Scientist: The target is a winged helix-turn-helix transcriptional regulator from Pseudomonadota: MASETRLAILRMLAKPGERFAGQWSADPGETGVCMTLIAEALGVSQPTTSRHLDLLRQAGFLTVRRHHKWSYCKRDEAAIADYLTWLAAELGQ

The starting binder is a nanobody, numbered sequentially along its chain: QLQLVESGGGLVQAGGSMRLSCAASRNIGIYVVGWHRQAPGKQRELVAKITRVDIDYADSVKGRFTISRDNTKNTVYLQMNSLKVEDTAVYYCAASLVLLDVEYWGQGTQVTVSS

A model of the two together, with the target as the first chain:
């Protein structure tokens, strides 16, 4: 499912310093996680990964920072919290 | 389930203006919302999209059309200025949630631009 992939991206970016400790090009917690490493973790192509990341960015769940020739992704925690608040309201909470 | 109802279509002279409304049955603030159109004999095409971070337009409507959202009324608008005969189409409102693979469509509203 395409939404399962986007949820997996958000889950793997929850603790980037732990999950992507091997990223040497930039601090995964401070700068974000490189798109190449996200694609490797998902086991899908870079173009497919890029499409999912852009959908998450447009929805406000990620910010993307370009540094040199690589794109780095971070979760937007405020946007995720807003989504959870909306979901709770939809479920009658 | 989300219901979308388009309104505001009709007949208008070329060069005129028209405002379409897409009324949602509940809060749509977290949805990605777009206006699409389908002209006779053509494929449905995206006209304008409003997301949490961006607004995007098809090249054919840039500078003439403006998408906006009023979350207090659960409504998305498409302001269409400087209308051309080639803008004649059925206009559809669509809303999607990227984390749930869910997409809802309205039934459409006819826009006819006469020369």
């Amino acid at each position: 499912m395409a939404s399962e992939t986007r949820l997996a991206i958000l889950r793997m970016l929850a603790k980037p310093g732990e999950r992507f400790a091997g990223q040497w090009s930039a601090d995964p917690g401070e700068t974000g996680v490189c798109m190449t490493l996200i694609a490797e973790a998902l086991g899908v192509s870079q173009p497919t990964t890029s499409r999912h990341l852009d959908l998450l960015r447009q929805a406000g769940f990620l910010t993307v920072r370009r540094h040199h020739k690589w794109s780095y992704c971070k979760r937007d925690e405020a946007a995720i919290a807003d989504y959870l608040t909306w979901l709770a309201a939809e479920l009658g909470q | 389930q989300l219901q979308l109802v388009e309104s505001g279509g009709g007949l208008v002279q070329a060069g005129g203006s028209m405002r379409l409304s897409c009324a949602a049955s509940r809060n749509i603030g977290i949805y990605v919302v777009g206006w699409h159109r389908q002209a006779p004999g053509k494929q449905r095409e995206l006209v304008a999209k409003i997301t949490r971070v961006d607004i995007d337009y098809a090249d054919s409507v840039k500078g003439r059309f403006t998408i906006s959202r009023d979350n207090t009324k659960n409504t998305v608008y498409l302001q269409m200025n400087s209308l051309k005969v080639e803008d004649t189409a059925v206009y559809y409102c669509a809303a999607s949630l990227v984390l749930l693979d869910v997409e809802y469509w309205g039934q459409g509203t006819q826009v006819t631009v006469s020369s």

Where do they meet?

Colleague: On a mostly helical surface. The binder's CDR1 lies against target Tyr83, Trp86 and Glu90, and CDR2 meets target Arg57, Gln58, Ala59 and Asp82. CDR3 reaches target Ser3 and Arg6 and a hydrophobic patch including Leu7, Leu10 and Phe61. All the structures and binding outcomes here are computed, and none is measured.

Scientist: What does the mutation D101V do in CDR3?

Colleague: It is predicted to bind worse than the starting design, our incumbent. Binder Asp101 rests against target Ser3, hydrogen-bonds to its side chain and backbone, and forms a salt bridge with target Arg6. Valine's side chain can make none of those polar bonds, which probably explains the loss, though the variant has no reliable pose to inspect.

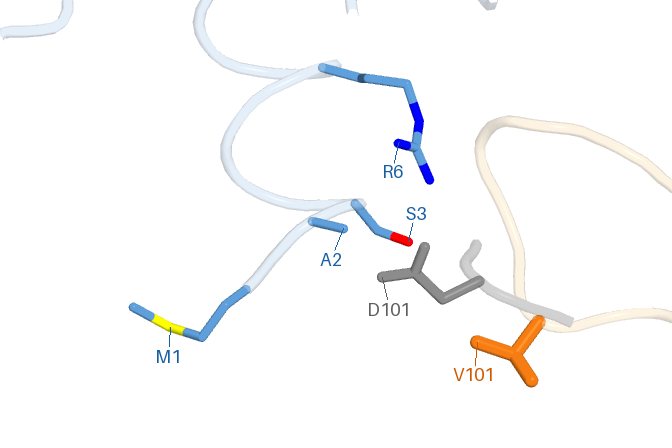
D101V is shown near target Ser3 and Arg6, with the old side chain gray, the new one orange and target residues blue. In every panel, a dashed line is a polar contact in that particular model; a bond that most other predictions lack is treated as absent in the text.

Scientist: And V53A+V98I, in CDR2 and CDR3?

Colleague: The prediction is about level, so the incumbent stays. Binder Val53 touches target Arg57 and Gln58, whereas alanine keeps only Gln58 and adds a hydrogen bond between their backbones. Binder Ile98 retains valine's backbone bond to target Arg6 and its packing on Ala59 and Phe61, while adding packing on Arg6, Leu55 and Leu56. The mutations may offset each other, or each may matter little.

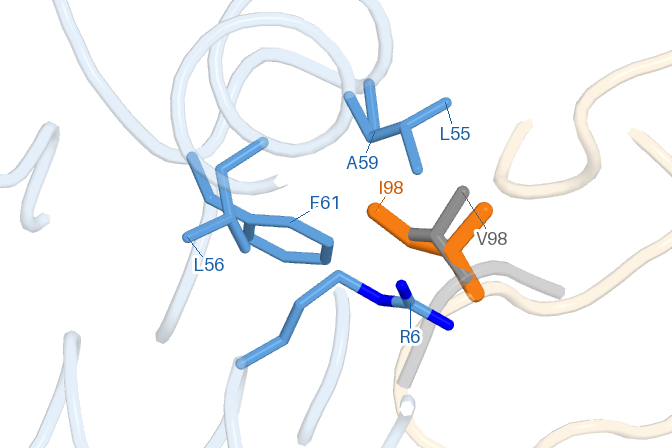
V98I is shown among target Arg6, Leu55, Leu56, Ala59 and Phe61.

Scientist: How does V53Q+D101G fare?

Colleague: The calculation disfavors it and cannot place the binder with confidence. Glycine removes the carboxylate that engages target Ser3 and Arg6, while glutamine puts a longer, polar chain where valine meets target Arg57 and Gln58. Either could contribute.

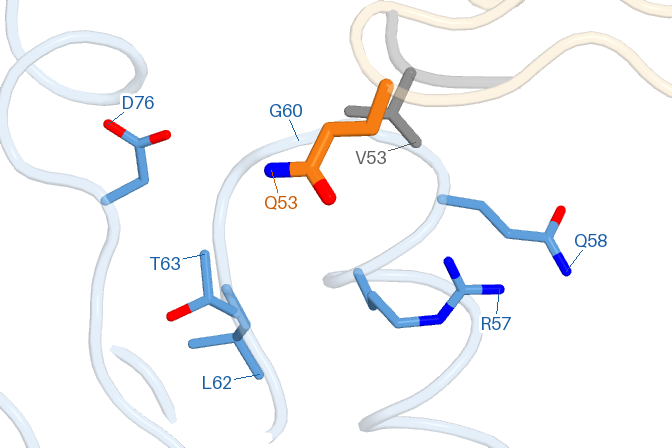
V53Q appears with nearby target residues, including Arg57 and Gln58.

Scientist: What about an aromatic ring, with D101F?

Colleague: That comes out behind in the prediction. Phenylalanine offers plenty of surface but no charge to pair with target Arg6 and no side-chain acceptor for Ser3. Its own contacts are uncertain, but bulk seems a poor substitute for aspartate's polar bonds.

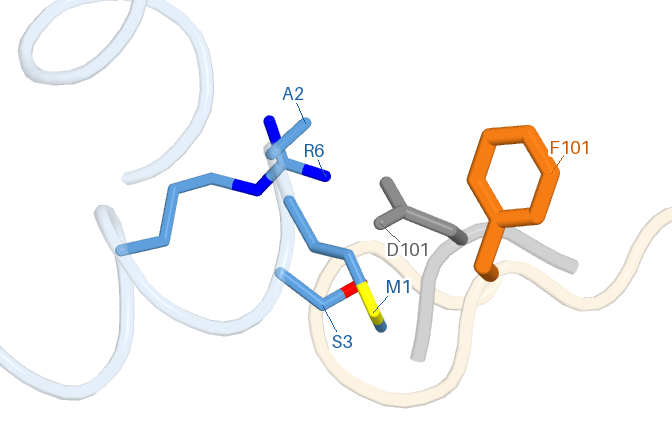
D101F is drawn beside target Met1, Ala2, Ser3 and Arg6.

Scientist: What happens with L99T, in the same loop?

Colleague: The modelled interaction gets weaker. Binder Leu99 nestles among target Arg6, Leu7, Leu10, Phe61 and Tyr83. No dependable structure emerges for threonine, but a shorter side chain bearing a hydroxyl would plausibly leave this largely nonpolar pocket underfilled.

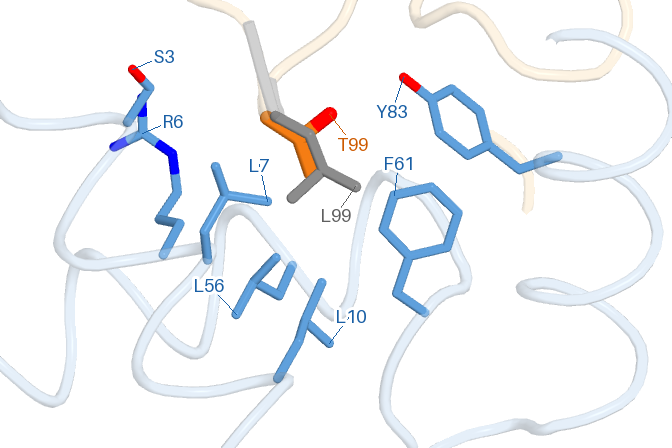
L99T is shown with target Arg6, Leu7, Leu10, Phe61 and Tyr83.

Scientist: How about V53T+V98L?

Colleague: This pair is disfavored by the calculation. Threonine adds polarity where binder Val53 meets target Arg57 and Gln58, and leucine lengthens the side chain facing target Ala59 and Phe61. The new arrangement is unresolved, and this variant alone cannot separate the two effects.

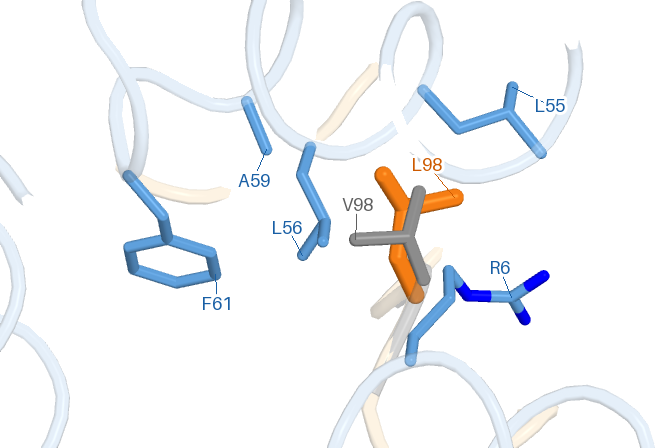
V98L appears beside target Arg6, Leu55, Leu56, Ala59 and Phe61.

Scientist: And K49T+L99F?

Colleague: Predicted binding is worse, with no settled pose. Binder Lys49, in CDR2, hydrogen-bonds to target Gln58, which threonine may be too short to reach. Phenylalanine keeps binder position 99 hydrophobic, but its rigid ring may fit poorly in leucine's pocket.

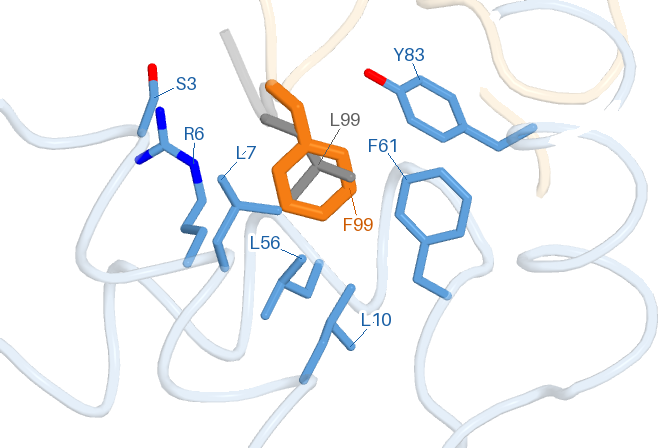
L99F is drawn among target Arg6, Leu7, Leu10, Phe61 and Tyr83.

Scientist: What does L100V+D101K do to CDR3?

Colleague: It weakens the modelled interaction. Binder Leu100 only grazes target Ser3 and Tyr83, while lysine at 101 replaces the acid paired with target Arg6 with a positive charge. Repulsion is a reasonable guess, but the geometry is uncertain and valine may share the cost.

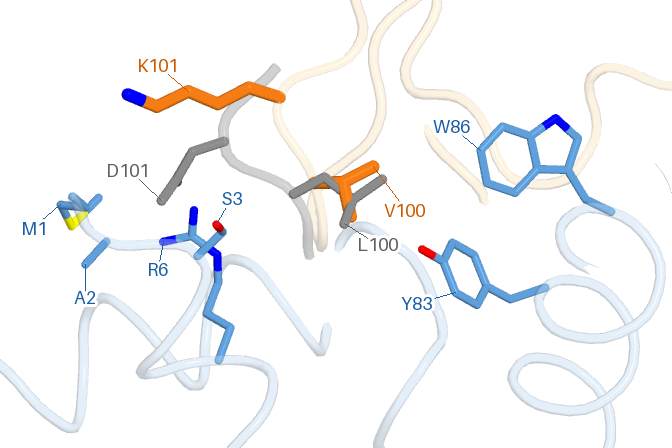
L100V+D101K is shown with target Ser3, Arg6, Tyr83 and Trp86.

Scientist: And L100N by itself?

Colleague: It falls behind in the prediction and yields no trustworthy pose. Leucine's faint contact with target Ser3 and Tyr83 doesn't explain that. Perhaps it helps CDR3 hold the shape its neighbors need.

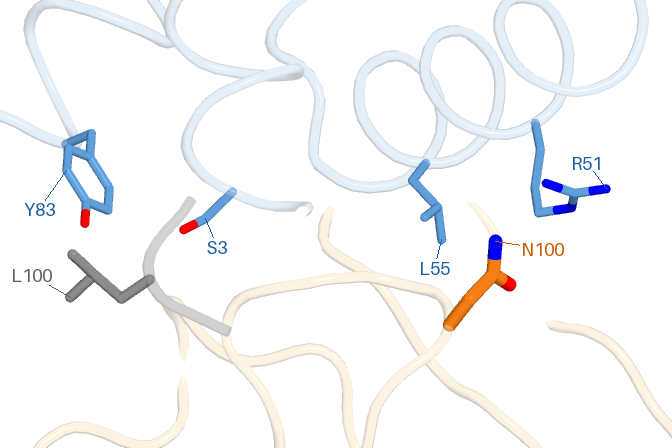
L100N is laid onto the incumbent's pose, near target Ser3, Arg51, Leu55 and Tyr83.

Scientist: What does V98L do alone?

Colleague: Predicted binding is essentially unchanged, and the incumbent stays. Leucine keeps the backbone bond to target Arg6 but leans on Leu55 instead of Ala59 and Phe61. Binder Thr51 loses its bond to the target Gln58 backbone, and binder Asp101 its packing on target Ser3. Since leucine is tolerated, the loss with V53T+V98L probably comes from threonine or from the combination.

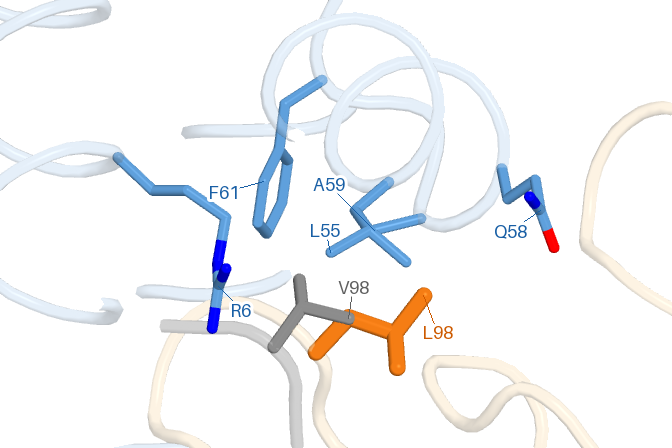
V98L is shown near target Arg6, Leu55, Gln58, Ala59 and Phe61.

Scientist: How does L99V compare?

Colleague: It is predicted to bind worse. Valine is nonpolar like leucine but shorter and branched nearer the backbone. Its placement is unclear, yet the result suggests that the pocket around target Leu7, Leu10 and Phe61 needs reach and shape as well as hydrophobicity.

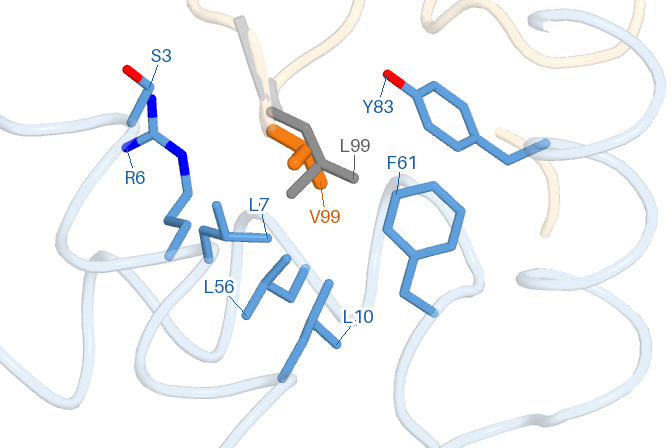
L99V appears among target Arg6, Leu7, Leu10, Phe61 and Tyr83.

Scientist: What about R26K+L99F?

Colleague: The calculation disfavors it, leaving the new contacts undetermined. Binder Arg26, in CDR1, lies against target Glu90 and forms a salt bridge with it, and lysine preserves that charge. Both variants containing L99F fall behind, which casts suspicion on the ring, although neither isolates it.

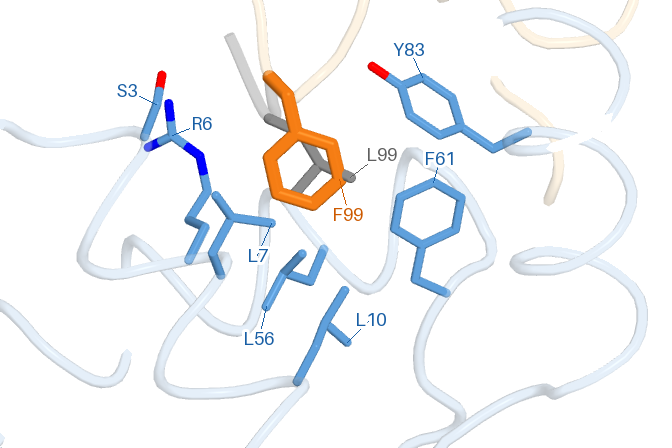
L99F is shown beside target Arg6, Leu7, Leu10, Phe61 and Tyr83.

Scientist: And V32F, in CDR1?

Colleague: It is predicted to bind far better and becomes the incumbent. Binder Val32 has no lasting contact with the target, whereas phenylalanine reaches target Leu55, Gln58 and Ala59. Binder Val53 also gains a backbone-to-backbone bond with target Gln58, and binder Val98 gains contact with target Leu55. The ring probably fills empty space and helps seat the neighboring loops.

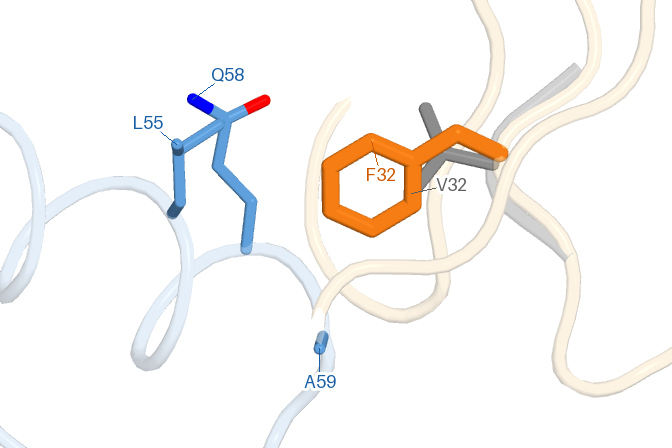
V32F is drawn with target Leu55, Gln58 and Ala59.

Scientist: What does D101G do on that background?

Colleague: The modelled interaction gets far weaker, so aspartate stays. Glycine merely brushes target Ser3, without the hydrogen bonds or the salt bridge to Arg6, and binder Val98 loses contact with target Ala59. That polar anchor appears to matter even with binder Phe32 present.

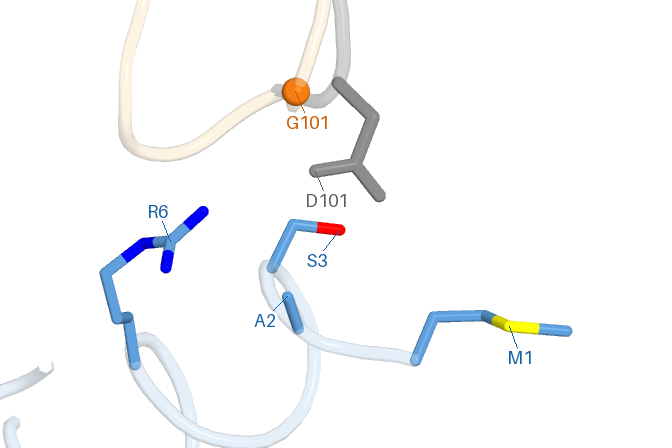
D101G appears beside target Met1, Ala2, Ser3 and Arg6.

Scientist: How about I30Y+D54E, in CDR1 and CDR2?

Colleague: The pair comes out ahead in the prediction and is carried forward. Binder Tyr30 keeps isoleucine's contacts with target Tyr83 and Trp86, adds Asp82, and hydrogen-bonds to the Tyr83 backbone. Binder Glu54 preserves the salt bridge to target Arg57 and also touches Gln58. Greater reach may help at either position.

Elsewhere, binder Asn27 gains packing on target Trp86, while binder Arg26 stops packing on target Glu90. Binder Arg52 loses a contact with target Ala79 and its salt bridge to Asp82.

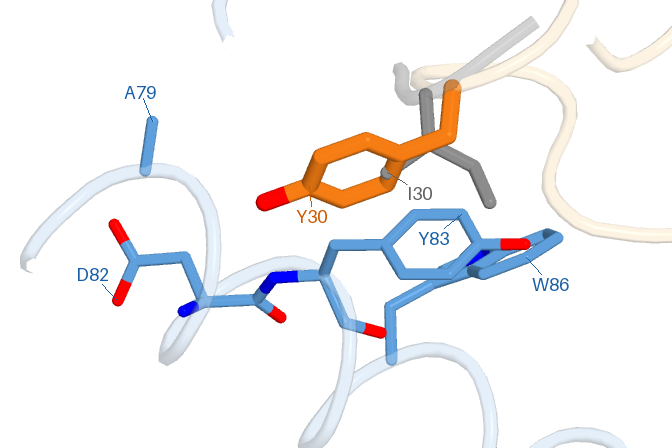
I30Y is shown with target Ala79, Asp82, Tyr83 and Trp86.

Scientist: And G29R+Y30F, both in CDR1?

Colleague: This variant is favored by the calculation and replaces the incumbent. Where binder Gly29 has no stable contact, arginine forms a salt bridge with target Asp82 and lies against Trp86. Binder Phe30 gives up tyrosine's hydrogen bond but keeps its packing partners and adds target Phe61. Binder Arg52 regains its bridge to target Asp82, while binder Asn27 and Phe32 stop packing on target Trp86 and Leu55, respectively. Added charge pairing and aromatic contact may outweigh those losses, but neither mutation can be credited alone.

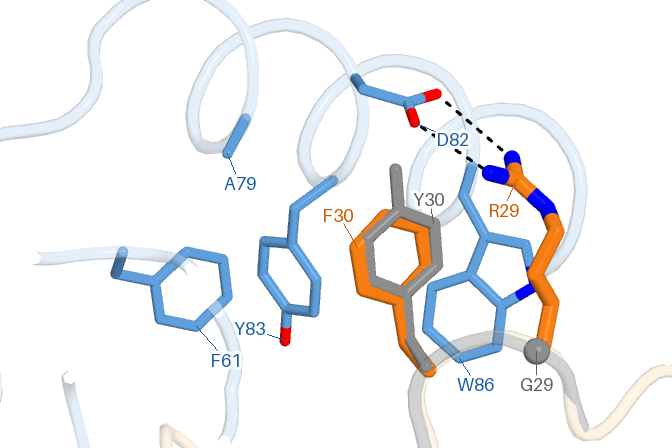
G29R+Y30F is drawn near target Phe61, Asp82, Tyr83 and Trp86.

Scientist: Which design ranks best overall?

Colleague: The one carrying G29R+I30F+V32F+D54E relative to the start. It is predicted to bind far better than the starting design, with a confidently modelled interface: QLQLVESGGGLVQAGGSMRLSCAASRNIRFYFVGWHRQAPGKQRELVAKITRVEIDYADSVKGRFTISRDNTKNTVYLQMNSLKVEDTAVYYCAASLVLLDVEYWGQGTQVTVSS

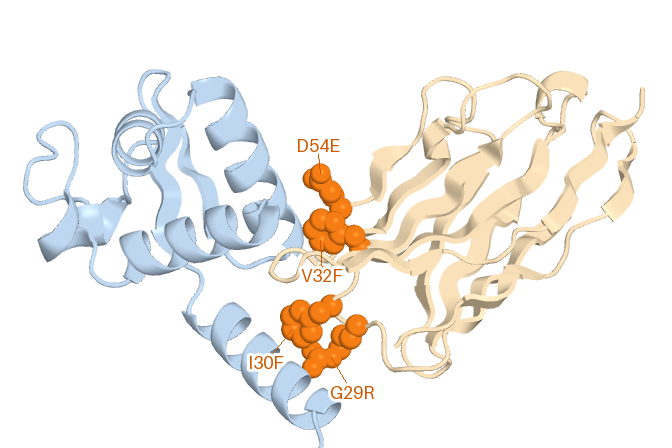
The whole final complex shows the target in pale blue and the binder in pale orange, with side chains that differ from the start as orange spheres.

Scientist: So what does this target want from a binder?

Colleague: In the binder's CDR3, the predictions favor aspartate at 101 for target Ser3 and Arg6, and leucine at 99 for the hydrophobic pocket. In CDR1, phenylalanine at 32, against target Gln58 and Ala59, gives the clearest single gain.

They also favor an aromatic ring at binder 30 beside target Tyr83 and Trp86, arginine at binder 29 near target Asp82, and glutamate at binder 54 facing target Arg57, though that evidence comes from paired mutations. Binder Lys49, Thr51, Arg52 and Val53 hold target Gln58 through side-chain and backbone hydrogen bonds.

Binder position 98 has some latitude among aliphatic side chains. The predictions argue against removing the acid at 101, shortening Leu99 or probably giving it a ring, and putting asparagine at 100, however little the leucine there touches the target.